# Point mutations in a minibinder designed against TsaE

The target was the tRNA threonylcarbamoyladenosine biosynthesis protein TsaE from Bacteroidota.

Target sequence: MKIIINDVNRIHEAARRFVDHMDNRKVFAFYGTMGAGKTTFIKAVCETLGVEDVITSPTFAIVNEYRTKATQQPIYHFDFYRIKKLEEVYDMGYEDYFYSGALCFLEWPELVDDILPADAVKVSIAEQADGTRMLEY

Starting sequence of the 70-residue minibinder: SLYRRAVIRLLRFPRYLLRQSAYILEEFGPNEEGFAEVERFVNSPVNQRRMQRLQRRVREARRGEHGHHQ

Structure prediction before any mutation:
Amino acid sequence: MKIIINDVNRIHEAARRFVDHMDNRKVFAFYGTMGAGKTTFIKAVCETLGVEDVITSPTFAIVNEYRTKATQQPIYHFDFYRIKKLEEVYDMGYEDYFYSGALCFLEWPELVDDILPADAVKVSIAEQADGTRMLEY
Amino acid sequence: SLYRRAVIRLLRFPRYLLRQSAYILEEFGPNEEGFAEVERFVNSPVNQRRMQRLQRRVREARRGEHGHHQ
């Protein structure tokens, strides 16, 4: 699946396409360099799903929890950027989130790649030569 | 060993809280700001819900192995 983000003003159009093609998949791991637009896109996806919470990268907390207005279903937003040891992820009890049936959006998943669920979706986001951003999964 | 595994999971969570709190203090300093950030982190809804789930699982595992034997 390829989704092109032509500019920031059209990010919610891309988020709509992403949401429409999530099917029954729950864990989405976002790969890309610093500044590729991962947090901005995850925010747009959550807003499209009806999250009204303030959406920011979790940082030291590793995980934030959001709730949709309509269903009060949890959405978990992970940021593994500051993780120093995999033990931190084990100690937080990651399995209770990844296997919960709730949507999980993961930034910087490289350290946890080997513990992702088998059905986790690996999403790459990169800036293209023409300055647009492309999501691919 | 179901009960023992549930207790170990419950006890790992305070280790996580302690480790991440130390990282927060390294970032913000051991001062009013840093301690406020730690308090907000420890008391966050996601961490409170996680602790409650772990405690419930220990109680359920105990009842399954020990609950009716005095």

All structures and binding effects described here were computed, and however reasonable they appear, none was measured.

## Trial 1: Y3→L

Predicted binding was essentially unchanged by Y3→L, and the starting design remained the baseline. Y3 lay at the beginning of the binder's first helix and made no lasting contact with the target. Leucine made none either, so the aromatic ring appeared to contribute little to the interface.

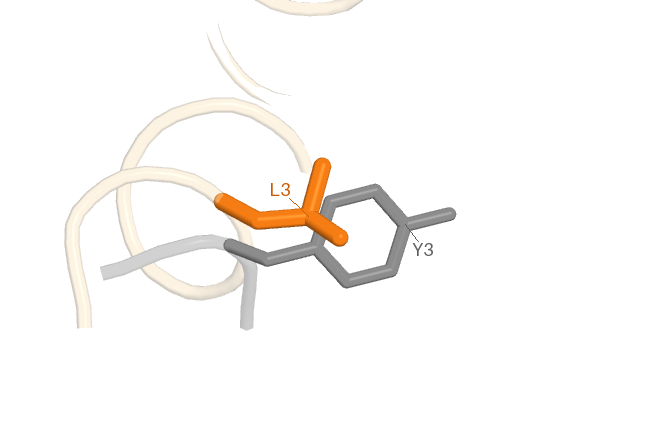
Y3→L is shown with no target residue close enough to draw; in the close-ups, the old side chain is gray, the new one orange and target residues blue. Here and below, any dashes link polar atoms that lie close in one sampled model; the text goes by what most predictions agree on, which may be fewer bonds.

## Trial 2: F13→L

The calculation neither favored nor disfavored F13→L, which was not kept. In the first helix, F13 only grazed target D91 and M92, and the smaller leucine had no persistent contact. Elsewhere, binder E26 lost its salt bridge to target K84, while binder R50 gained packing on target M92 and a hydrogen bond to the backbone of target D91. These shifts may have offset one another.

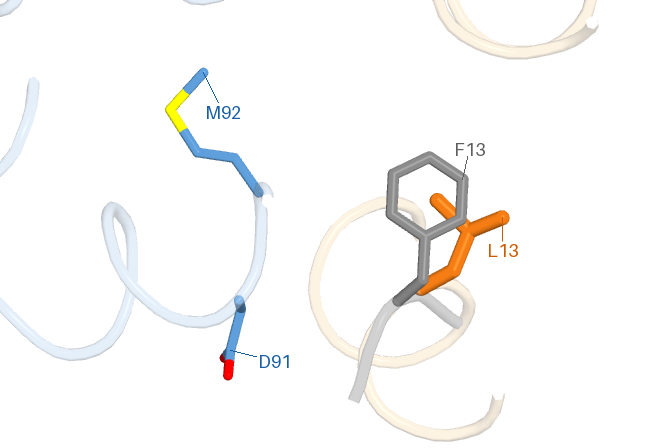
F13→L is shown with target D91 and M92.

## Trial 3: Y23→W

With Y23→W the design was less likely to bind, by the model, and the baseline stood. Y23, in the first helix, had packed against target F60, K84 and E88 and formed a hydrogen bond with E88. The tryptophan variant could not be placed reliably on the target, so its contacts were unknown. A bulkier ring without the tyrosine hydroxyl may have been unable to reproduce that combination of packing and hydrogen bonding.

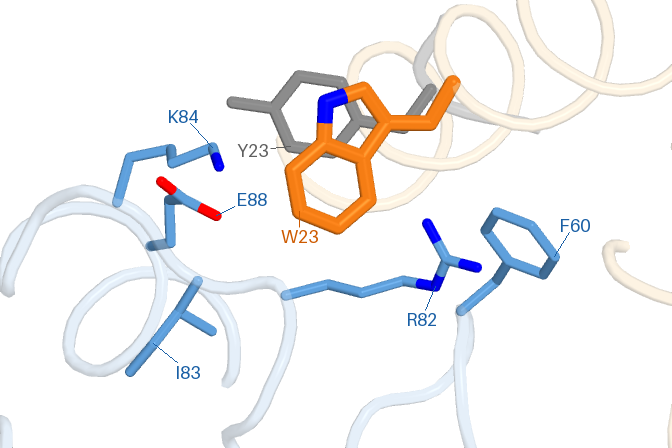
Y23→W is shown with target F60, R82, I83, K84 and E88.

## Trial 4: R50→L

R50→L left predicted affinity about level and was not adopted. From the binder's third helix, R50 had formed a salt bridge with target D96, donated a hydrogen bond to the backbone of target M92, and packed on target G93 and D96. Leucine gave up the polar interactions and rested against target D96 and Y97, while binder R15 gained packing on target D91. The new packing may have compensated, and the salt bridge at this position appeared dispensable.

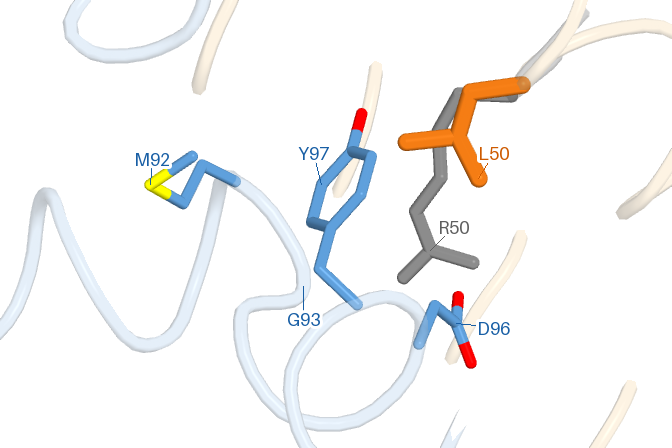
R50→L is shown with target M92, G93, D96 and Y97.

## Trial 5: R12→L

Predicted binding stayed much the same after R12→L, so the baseline was retained. R12, in the first helix, had packed on target D91 and hydrogen-bonded to the backbone of target Y90. Leucine could not form that bond and only brushed D91. The arginine's contacts therefore seemed to be of minor importance.

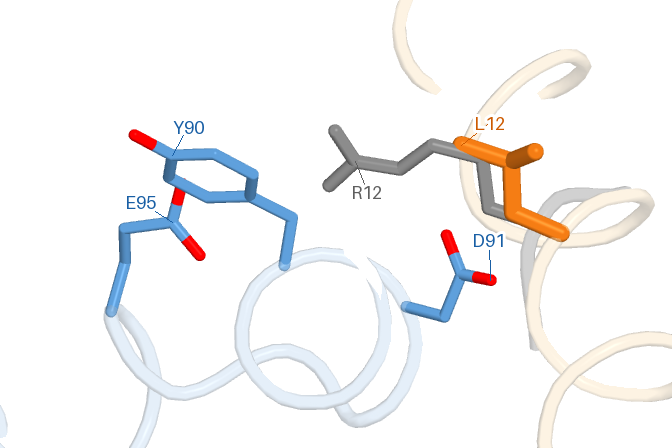
R12→L is shown with target Y90, D91 and E95.

## Trial 6: R9→A

Predicted affinity rose with R9→A, and this variant became the baseline. R9, in the first helix, had made only marginal contact with target E95, and alanine had no stable contact at all. Binder R12 also lost its hydrogen bond to the backbone of target Y90. The contacts did not explain the gain. Alanine favors helices, and removing a charge from this arginine-rich segment may have steadied the binder itself, although that remained conjecture.

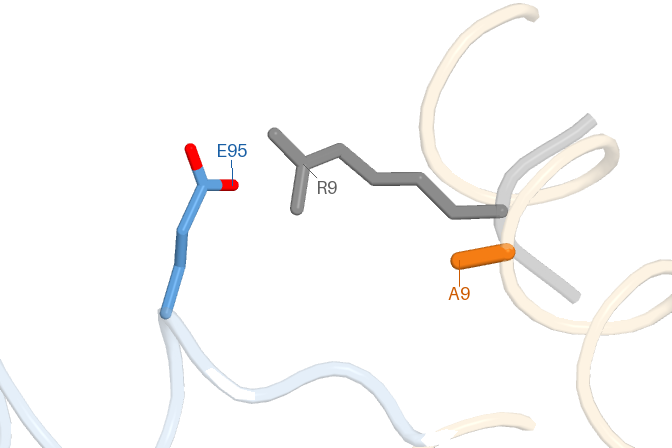
R9→A is shown with target E95.

## Trial 7: R19→K

R19→K was predicted neither to strengthen nor to weaken binding appreciably, and arginine was kept. R19, midway along the first helix, had formed salt bridges with target E87 and D91 and packed on target E88. The shorter lysine preserved only the bridge to E87.

Nearby, binder Y16 and Q20 lost their hydrogen bonds to the backbone of target A61 and F60, respectively, and Q20 instead engaged target I62 and E88. Binder F28 replaced binder Y23 against target F60. Either positive side chain seemed adequate opposite this acidic target helix.

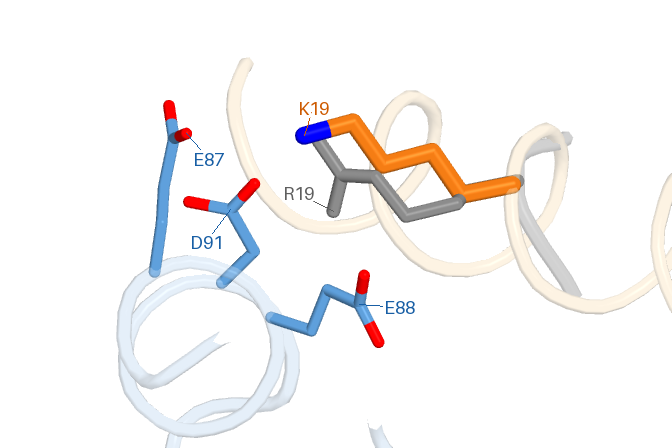
R19→K is shown with target E87, E88 and D91.

## Trial 8: F41→L

The calculation disfavored F41→L, and the mutation was discarded. F41, in the binder's second helix, had packed against A61 in a target loop, and leucine did so too. Binder Q20 moved its hydrogen bond from the backbone of target F60 to target E88. These small differences offered no clear explanation. The larger, flatter ring may have covered A61 better or helped to hold the binder's helices together.

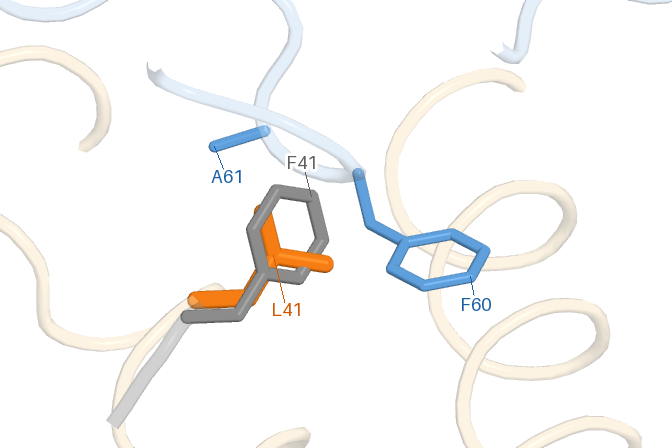
F41→L is shown with target F60 and A61.

## Trial 9: Y16→R

Predicted affinity fell sharply with Y16→R, which was rejected. Y16, in the first helix, had packed against target I62, D91 and M92 and hydrogen-bonded to the backbone of target A61. No dependable bound arrangement was obtained for the variant. Although acidic target residues lay close by, a flexible, charged side chain was probably a poor substitute for a ring resting on isoleucine and methionine.

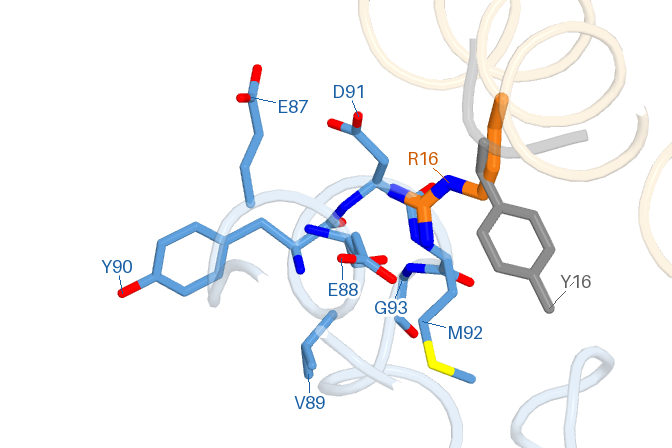
Y16→R is shown with the variant superposed on the earlier design's pose, alongside target E87, E88, V89, Y90, D91, M92 and G93.

## Trial 10: Y16→T

Y16→T made the design far less likely to bind, by the model, and tyrosine again stayed. The position of this variant on the target was also uncertain. Threonine carries a hydroxyl but is probably too short to reach the backbone of target A61 or to cover target I62 and M92. Together with the arginine result, this suggested that the site needed the size and shape of the tyrosine ring.

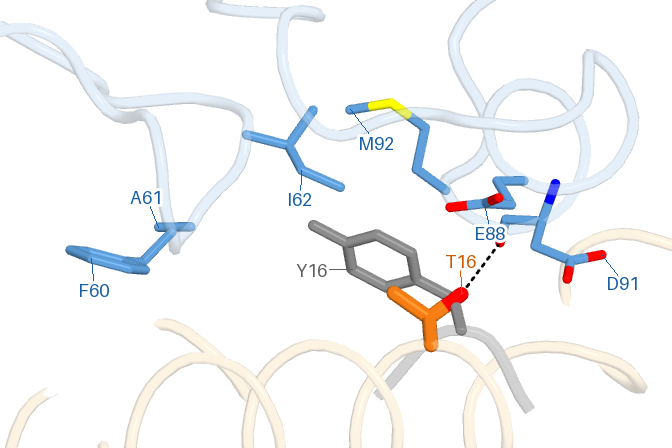
Y16→T is shown with target F60, A61, I62, E88, D91 and M92.

## Trial 11: Y23→G

Predicted binding was reduced by Y23→G, leaving the baseline in place. Glycine lost the packing on target K84 and E88 and the hydrogen bond to E88, and kept only a faint contact with target F60. It may also have loosened the helix. Because tryptophan had been disfavored too, the fit of tyrosine seemed to matter more than bulk alone.

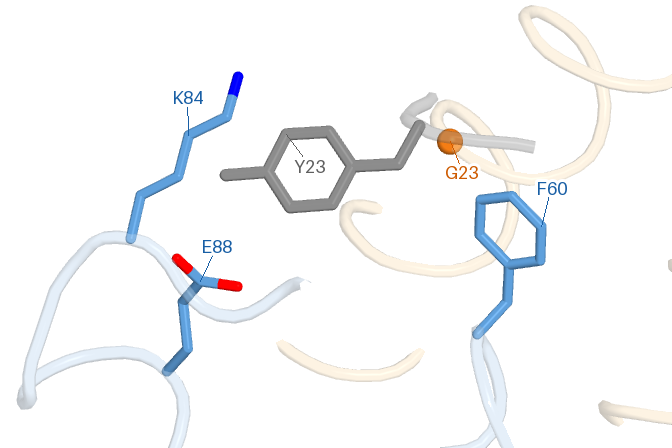
Y23→G is shown with target F60, K84 and E88.

## Trial 12: R50→Q

R50→Q was predicted to strengthen binding greatly and joined R9→A in the baseline. Glutamine preserved the hydrogen bond to the backbone of target M92 and the packing on target D96. It replaced the salt bridge to D96 with a hydrogen bond and no longer packed on target G93. Further packing appeared between binder F13 and target M92, binder Q20 and target I62, and binder V46 and target V63.

Leucine had also removed the charge, on the earlier baseline, without any predicted benefit. The likely advantage of glutamine was that it combined shorter length with hydrogen bonding, perhaps allowing the surrounding surfaces to settle closer together.

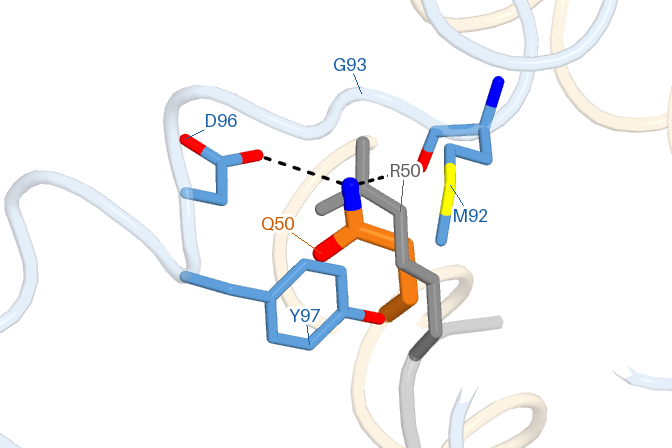
R50→Q is shown with target M92, G93, D96 and Y97.

## Trial 13: P14→I

Predicted binding was improved by P14→I, which was carried forward with R9→A and R50→Q. Neither proline nor isoleucine at this first-helix position made sustained contact with the target, but binder Q20 gained a hydrogen bond to target E88. Proline lacks the backbone NH needed for regular helical hydrogen bonding. Its replacement may therefore have stabilized the helix that presented binder Y16, R19 and Y23.

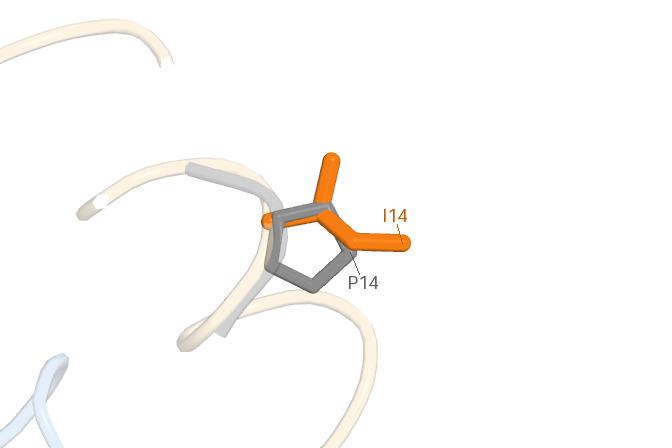
P14→I is shown with no target residue near enough to be drawn.

## Trial 14: V46→A

V46→A made little difference to predicted affinity and was not retained. V46, in the third helix, had packed against target V63, E65 and Y76 on the strands, and against target Y97. Alanine only skimmed V63, E65 and Y97. Packing was also lost between binder Y16 and target I62, and between binder R53 and target D96. Despite its many neighbors, the valine apparently contributed little.

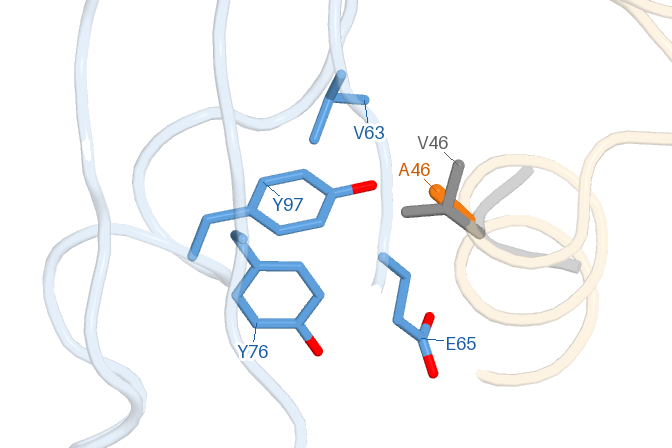
V46→A is shown with target V63, E65, Y76 and Y97.

## Trial 15: Y16→W

Y16→W was disfavored by the calculation, and the baseline was unchanged. In this baseline, Y16 packed on target I62, D91 and M92. Tryptophan kept those contacts and added both packing and a backbone hydrogen bond with target E88. However, binder R19 lost its salt bridge to target E87, and binder Q20 lost its hydrogen bond to E88. The larger ring may have crowded these neighbors, so that an aromatic replacement, though less damaging than arginine or threonine had been, still fell short of tyrosine.

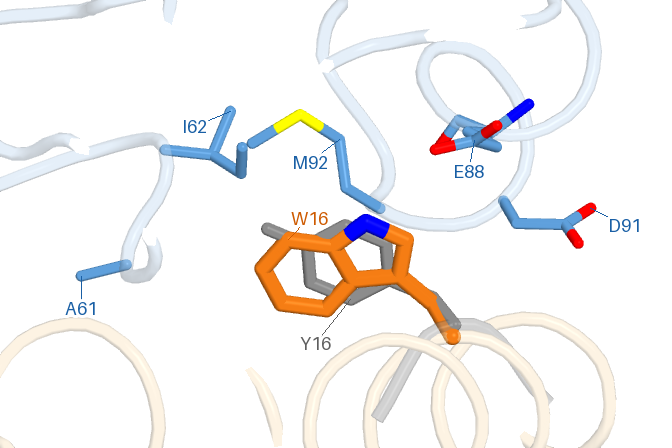
Y16→W is shown with target A61, I62, E88, D91 and M92.

## Trial 16: F13→R

F13→R was predicted to weaken binding substantially and was not kept. F13 now packed on target M92, and arginine exchanged that packing for a hydrogen bond to the M92 backbone. Binder Q50 lost its own bond to that backbone, and binder V46 and R53 lost packing on target Y76 and D96, respectively. Arginine may have competed with Q50 while placing a charge against a nonpolar side chain. Leucine's earlier neutrality was consistent with this, since it was nonpolar and had been tried when F13 was only lightly engaged.

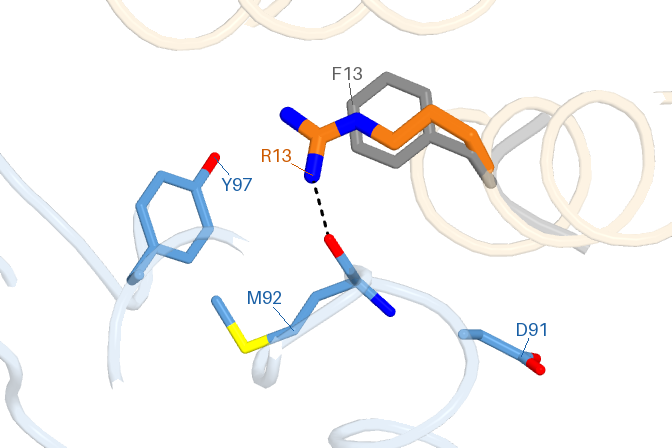
F13→R is shown with target D91, M92 and Y97.

## Final design and the preferences of the target

The best design carried R9→A + P14→I + R50→Q. By the model, it was far more likely to bind than the starting design, and its interface was predicted with confidence.

Final sequence: SLYRRAVIALLRFIRYLLRQSAYILEEFGPNEEGFAEVERFVNSPVNQRQMQRLQRRVREARRGEHGHHQ

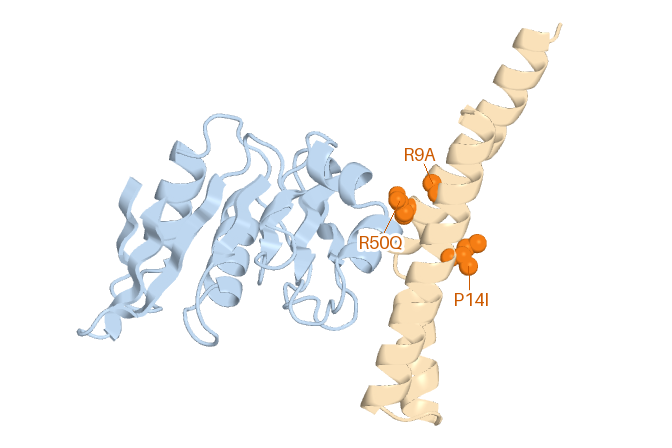
The whole final complex is shown with the target in pale blue, the binder in pale orange and the side chains that differ from the start as orange spheres.

The predictions favored a binder anchored by tyrosines on its first helix, with Y16 against target I62, D91 and M92, and Y23 against target K84 and E88. Phenylalanine was preferred to leucine at binder position 41, over target A61, and a nonpolar residue suited position 13, beside target M92. At position 50 they favored glutamine, a neutral side chain able to hydrogen-bond with target D96 and the M92 backbone.

Binder R15 and R19 paired with the acidic target residues E87 and D91, and lysine was tolerated at position 19. Binder I24, E27 and F28 covered target F60 but were not tested, while positions 3, 12 and 46 accepted the substitutions tried. Away from direct contact, the predictions favored alanine over arginine at position 9 and isoleucine over proline at position 14, possibly through a more stable helix. They argued against enlarging or truncating either anchoring tyrosine, and against arginine at positions 13 and 16, despite the acidic target surface nearby.